Shaping a minibinder for a deazaflavin-dependent oxidoreductase

The target is a nitroreductase family deazaflavin-dependent oxidoreductase: MSDFNDWNSKIIDEFRAKGGKGLAQFGDALLLLHHTGARSGVERVSPLAYFDDGDRLVIVASKGGAPQNPDWFYNLKAHPDTKIEVGTETRAVRAAEIAGDDYEQTWARVTAAMPGFADYQTKTTRRIPLVALHGVE

The starting binder has 67 residues and three helices: NYEGYSPELLKEMKEFEDFLAKTLLKYGMKDRKEAEKIAEKLAEFAMDANFAVEAAKKFFIELLKNQ

The predicted pose of the binder on its target:
């Protein structure tokens, strides 16, 4: 109980036991991202809010409006082929940063559905990245 | 460490860490310095996951109660 790895495992176990719905404050829009440390090579699993953008899912590198990107953003740039857990399903995905006009249009859809991300953007000067998760198969 | 955080976000994160450390001690952790180290890691984890602070507090209380 006193080690952080134990606590991380308990969070993941709660997600899985409740079919991805055990974090009730976040509703049904939570996934488990598998990602590999860009420098360490250590495999990690992190719960993240996501936006369902039709044929892809979108995750937001907001880190609550902090001035730096979250580690998983850099990990996905280094190792873009990975998997996610959504509900009880595990999906192979490829991560790609959203750029250009696609970014502007996607940001508009994300913040319309999830206004809190617009608030996070007001707290930092960095442009908060969006990452698309495309199914592979 | 919250280098570069806005004053408002820094205050929120410090309060969140204090809450987590106290909660860990309340639910059985014995070493205050260890609780503070775990609390810092949990707070950083929650921010990486884009958890709202109030939602994360509720989640960790429920998790600790079930242990």
């Amino acid at each position: 109980m006193s080690d952080f790895n134990d606590w991380n495992s308990k969070i993941i176990d709660e997600f899985r036991a409740k079919g991805g719905k055990g974090l009730a404050q976040f509703g049904d829009a939570l996934l488990l991202l598998h990602h590999t440390g860009a420098r360490s090579g250590v495999e990690r699993v992190s719960p993240l809010a996501y936006f369902d953008d039709g044929d892809r899912l979108v995750i937001v590198a907001s880190k609550g409006g902090a001035p730096q990107n979250p580690d998983w953003f850099y990990n996905l740039k280094a190792h873009p082929d990975t998997k996610i857990e959504v509900g009880t399903e595990t999906r192979a995905v490829r991560a790609a940063e959203i750029a250009g006009d696609d970014y502007e249009q996607t940001w508009a859809r994300v913040t319309a559905a999830m206004p809190g991300f617009a608030d996070y953007q007001t707290k930092t000067t960095r442009r908060i990245p969006l990452v698309a998760l495309h199914g592979v198969e | 460490n919250y280098e570069g955080y806005s004053p408002e976000l820094l205050k929120e994160m410090k309060e969140f860490e204090d809450f987590l450390a106290k909660t860990l001690l309340k639910y059985g952790m014995k070493d205050r310095k260890e609780a503070e180290k775990i609390a810092e890691k949990l707070a950083e984890f929650a921010m990486d996951a884009n958890f709202a602070v109030e939602a994360a507090k509720k989640f960790f209380i429920e998790l600790l109660k079930n242990q």

On one side of the site, the target offers a hydrophobic surface made of Phe4, Trp7, Ile11, Leu23 and Phe26, met by the binder's second and third helices. On the other, a target loop running from Ser62 to Gln68 offers hydrogen-bonding groups and the positive charge of Lys63.

Every structure and binding outcome here is computed, with nothing measured at the bench. Each mutant of the binder is compared with the baseline, the best design so far.

Asn50Tyr/Phe51Leu is predicted to bind more weakly. In the baseline, the binder's loop residue Asn50 hydrogen-bonds to target Ser62 and the backbone of Val60 and Lys63, while binder Phe51 rests against target Phe26 and Pro47. The mutant cannot be placed reliably. Tyrosine may be too bulky for asparagine's polar niche, but either change could be responsible.

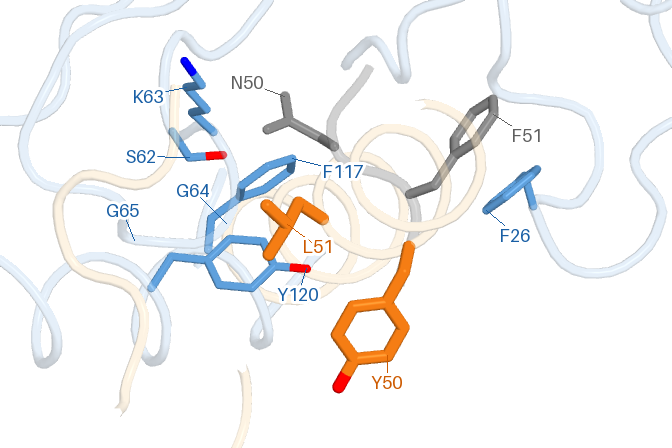
Asn50Tyr/Phe51Leu overlaid on the baseline pose near target Phe26, Ser62 and Lys63, with old side chains gray, new ones orange and target residues blue. The close-ups each come from a single predicted structure, whose polar contacts are dashed; some don't hold up in repeat predictions, and the text doesn't count them.

Met29Ile leaves predicted binding about the same. This binder loop position, previously without a steady partner, now touches target Met1, while binder Lys58 loses target Gln25. The change is not kept.

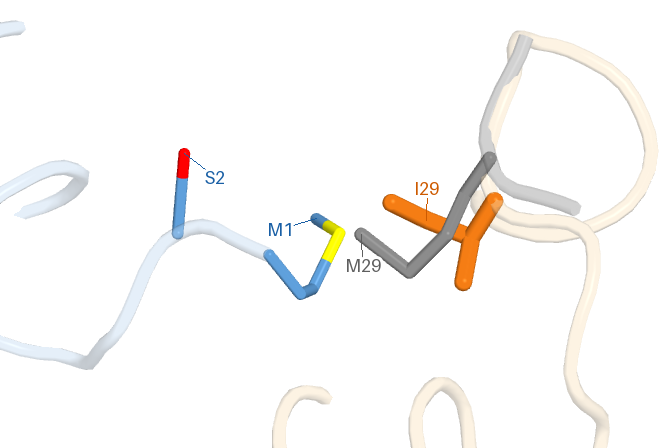
Met29Ile beside target Met1 and Ser2.

Tyr5Phe/Asp48Lys/Phe60Leu is expected to bind more weakly. Binder Tyr5 normally lies against target Ala66 and Pro67, and binder Phe60 against target Ile11. Binder Asp48 forms a salt bridge with target Lys63, so a lysine there could turn attraction into repulsion. With several changes and no dependable pose, that remains an inference.

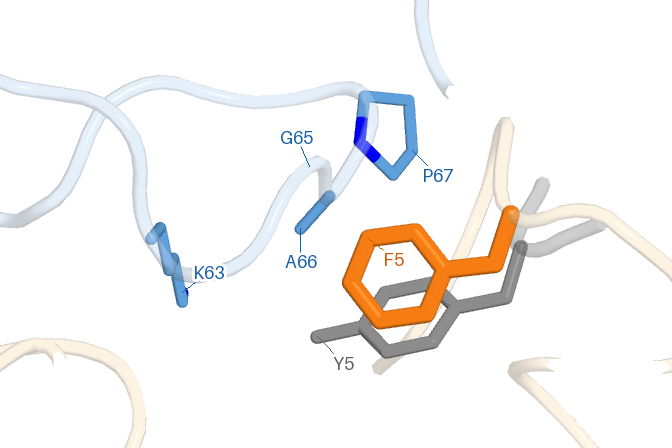
Tyr5Phe overlaid on the baseline pose near target Ala66 and Pro67.

On its own, Tyr5Glu is predicted to bind more weakly. Its placement is uncertain, but a charged glutamate is probably a poor substitute for a broad ring against the target's nonpolar Ala66 and Pro67.

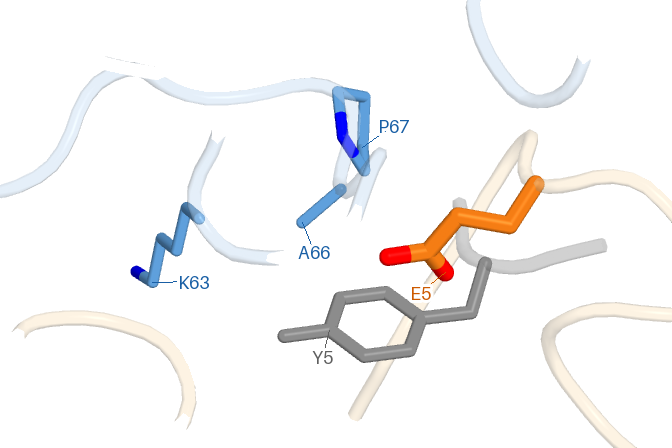
Tyr5Glu with target Lys63, Ala66 and Pro67.

With Met29Tyr, modelled binding is essentially unchanged. As with isoleucine, the new side chain reaches target Met1 and the contact with target Gln25 goes. A backbone hydrogen bond also appears between binder Ala49 and target Ala49, but the baseline stays.

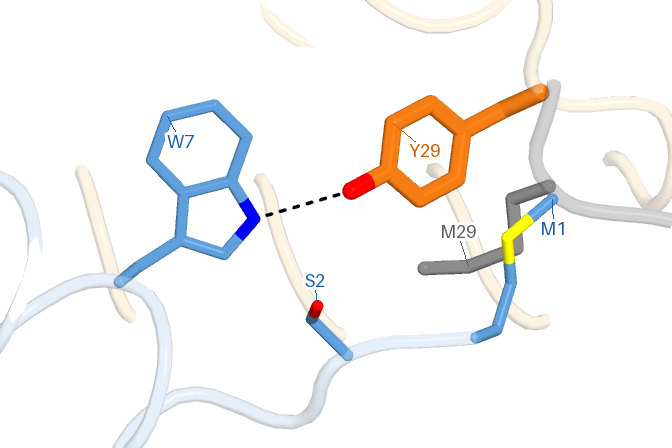
Met29Tyr with target Met1, Ser2 and Trp7.

Leu9Lys/Glu34Gln/Phe60Pro is predicted to bind more weakly. In the baseline, these positions meet target Gly65, Ser2 (only faintly) and Ile11, respectively. No trustworthy pose emerges for the mutant. Proline may disrupt the third helix, and lysine puts a charge where leucine sat against the target's loop.

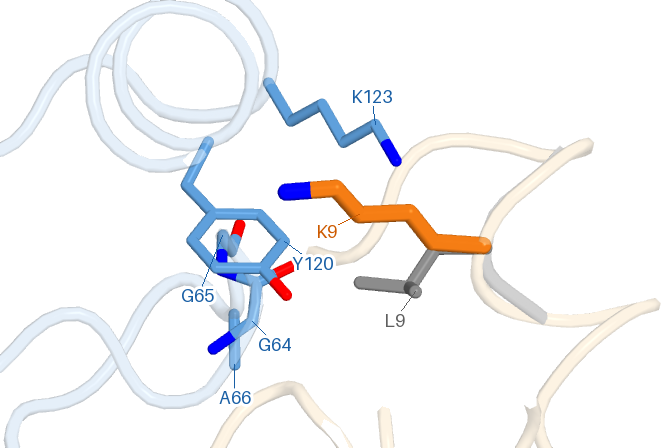
Leu9Lys overlaid on the baseline pose near target Gly65 and Lys123.

Lys41Val makes little difference to predicted binding and is set aside. From the second helix, either side chain leans on target Phe4, suggesting that this contact needs no charge. Elsewhere, binder Phe51 loses target Pro47.

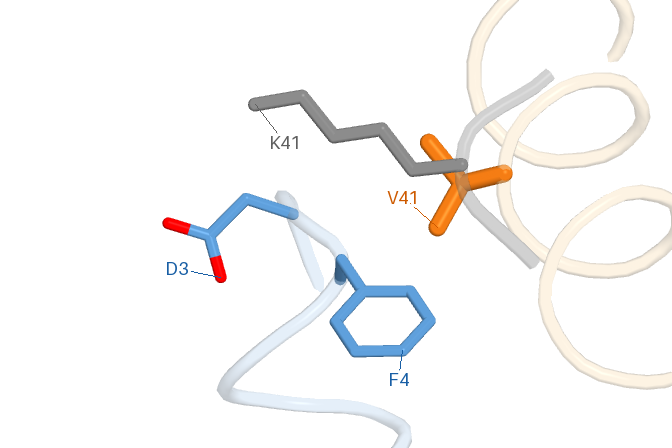
Lys41Val beside target Asp3 and Phe4.

Phe45Leu/Asn50Tyr is computed to bind more weakly. Binder Phe45, in the second helix, normally contacts target Phe4, Asn8, Ile11 and Pro47, and the mutant's contacts are unresolved. Both mutants carrying Asn50Tyr have fallen behind, which casts suspicion on losing the asparagine's hydrogen bonds without isolating that cause.

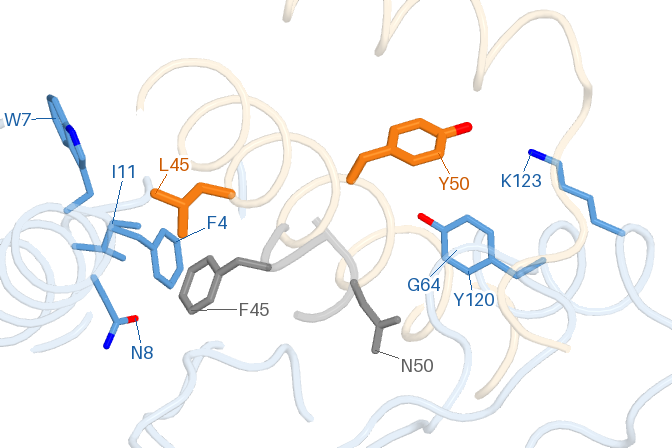
Phe45Leu/Asn50Tyr overlaid on the baseline pose near target Trp7, Ile11 and Tyr120.

The prediction for Phe51Gln/Lys58Ser/Phe59Asp is that it binds more weakly. The original rings cover target Phe26, Pro47, Ile11 and Leu23, and the lysine touches target Gln25. The new pose is uncertain, but polar replacements seem ill suited to such a greasy surface.

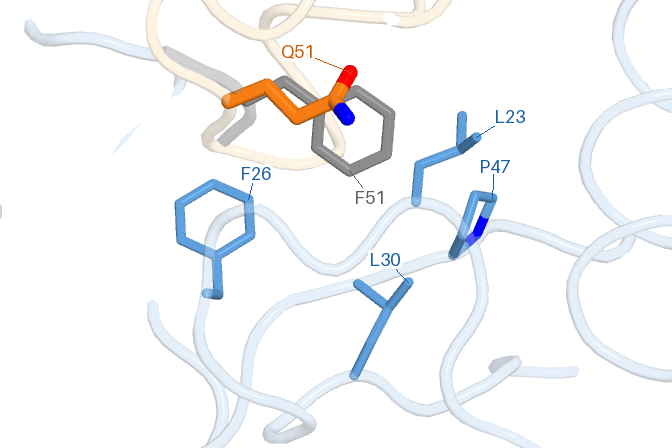
Phe51Gln among target Leu23, Phe26, Leu30 and Pro47.

Leu63Val is predicted to bind about as tightly as the baseline and is not kept. The smaller side chain still reaches target Trp7 and Lys10 from the third helix, and binder Gln67 now touches that tryptophan too.

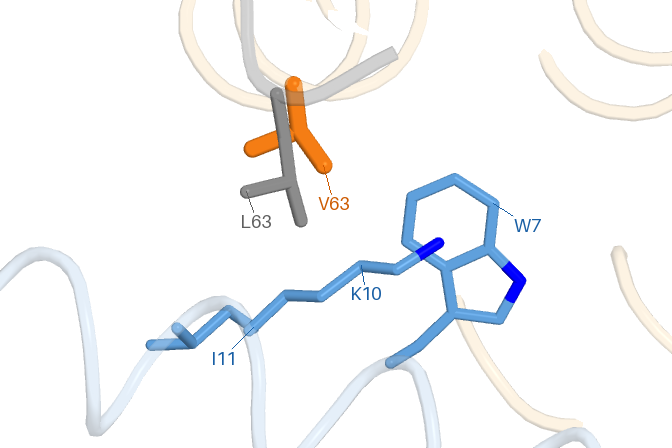
Leu63Val with target Trp7, Lys10 and Ile11.

Tyr5Arg/Leu9Glu is expected to bind more weakly. Both original residues lie along the target's Gly65 to Pro67 stretch, which has no charged side chain to pair with the replacements. That mismatch is a plausible cause, though the mutant's position is unclear.

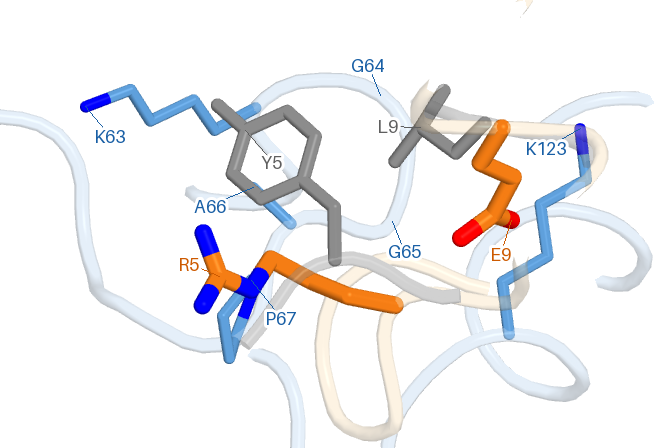
Tyr5Arg/Leu9Glu overlaid on the baseline pose near target Gly65, Ala66 and Pro67.

Met47Tyr is predicted to bind more tightly and becomes the baseline. Like methionine, the tyrosine reaches from the second helix to target Lys63 and Gly64. Binder Tyr5 gains a hydrogen bond to target Gln68 and binder Leu9 reaches target Ala66, although binder Lys58 loses target Gln25. The flat ring may seat the binder better along this glycine-rich loop.

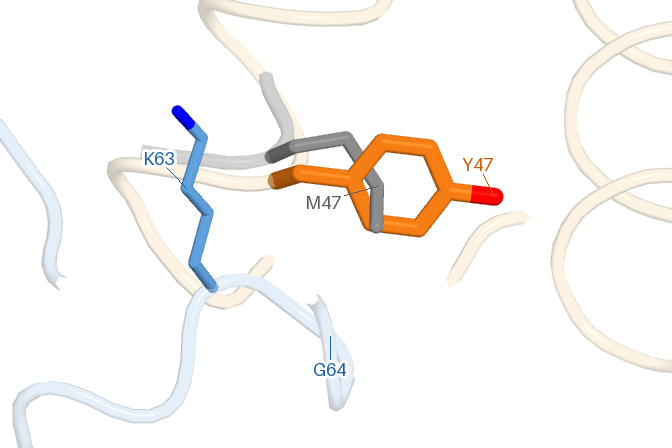
Met47Tyr beside target Lys63 and Gly64.

With Phe59Leu, the design is predicted to bind more weakly. Leucine keeps this third-helix position's contacts with target Ile11 and Leu23, while binder Leu42 loses target Phe4. The local contacts do not explain the setback.

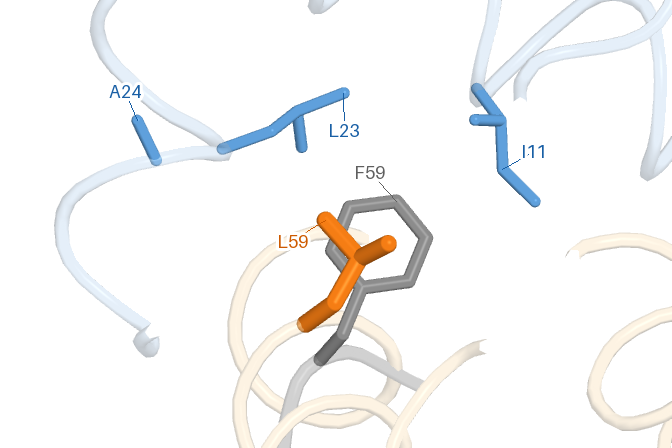
Phe59Leu with target Ile11, Leu23 and Ala24.

Lys37Arg/Phe60Tyr is computed to bind more tightly, and both changes carry forward. Binder position 37 has no steady target contact before or after. Phenylalanine at 60 only grazes target Ile11 by now, and tyrosine finds no consistent partner, so the contacts leave this gain unexplained.

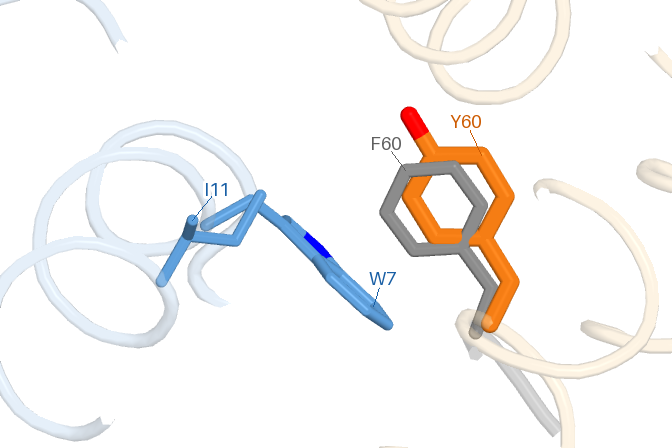
Phe60Tyr near target Trp7 and Ile11.

Phe45Ile is predicted to bind far more tightly and joins the baseline. Just before the change, the phenylalanine touches target Ile11 and Pro47. Isoleucine instead meets target Phe4, Trp7, Asn8 and Ile11, while binder Ala49 takes over the proline. Neighbours rearrange too: binder Ile38 gains target Trp7, and binder Glu44 replaces binder Ile38 and Leu42 against target Phe4. A compact, branched side chain seems to fit the target's first helix better than the ring does.

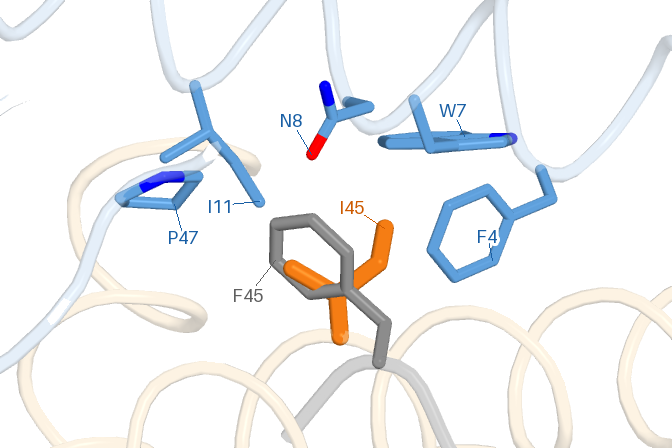
Phe45Ile among target Phe4, Trp7, Asn8, Ile11 and Pro47.

Phe16Leu/Leu42Met/Phe59Leu is expected to bind more tightly, and the whole set is kept. Binder position 16 makes no steady contact either way, and position 42 stays on target Trp7. Leucine at 59 holds target Ile11 and Leu23 but gives up Glu14 and Phe26. Among other shifts, binder Met29 and Ile38 pick up target Phe4 as binder Lys41 leaves it. Since Phe59Leu alone was a setback earlier, its companions or the altered baseline may account for the difference.

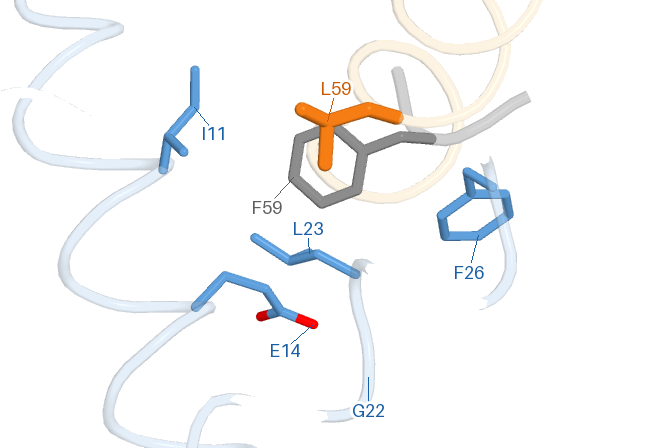
Phe59Leu with target Ile11, Glu14, Leu23 and Phe26.

Glu8Met/Leu63Tyr is predicted to bind far more weakly and is dropped. Methionine keeps the contact with target Lys123 and removes a like charge near target Asp119. But where binder Leu63 spans target Trp7, Lys10, Ile11 and Glu14, tyrosine retains only Lys10. The binder shifts, losing its salt bridge to target Lys63, its hydrogen bond to target Gln68 and the contact between its Leu24 and target Trp7. The larger ring may not fit, though neither change is tested alone.

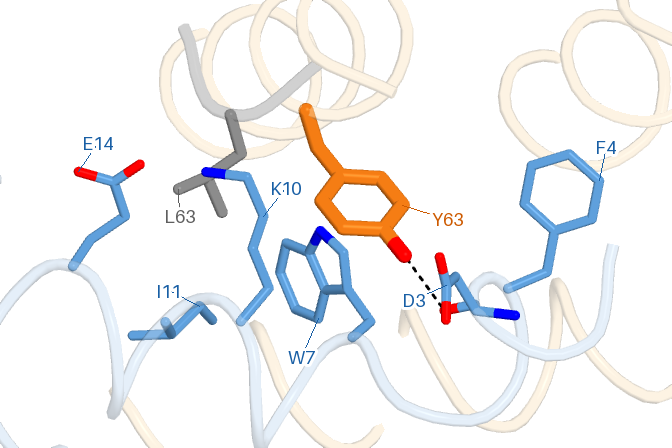
Leu63Tyr near target Trp7, Lys10, Ile11 and Glu14.

The best design overall, predicted to bind far more tightly than the start, carries Phe16Leu/Lys37Arg/Leu42Met/Phe45Ile/Met47Tyr/Phe59Leu/Phe60Tyr: NYEGYSPELLKEMKELEDFLAKTLLKYGMKDRKEAERIAEKMAEIAYDANFAVEAAKKLYIELLKNQ

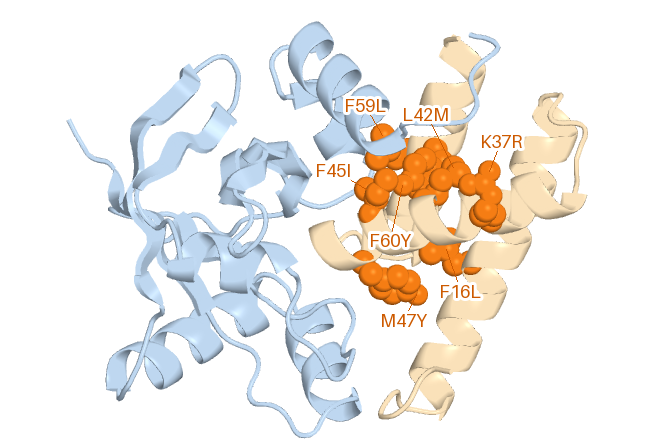
The final complex, with the target pale blue, the binder pale orange and side chains that differ from the start as orange spheres.

Against the target's Phe4, Trp7, Ile11 and Leu23, the predictions favor a well-fitted hydrophobic face. The clearest preference is isoleucine over phenylalanine at binder position 45. Binder Met42, Leu59 and Tyr60 contribute to that face, though each was adopted alongside other changes. Binder position 63 suits a modest aliphatic residue such as leucine or valine, while positions 29 and 41 tolerate the replacements tried.

Along the target's Ser62 to Gln68 loop, the predictions favor tyrosines at binder positions 5 and 47. The favored designs also retain binder Leu9 for packing, Asp48 for its salt bridge and Asn50 for its hydrogen bonds. Glutamate at binder position 5 is best avoided. On the less certain evidence of combined changes, so are charges at 9, a positive charge at 5 or 48, bulky rings at 50 or 63, polar residues at 51 or 59, and proline within the third helix.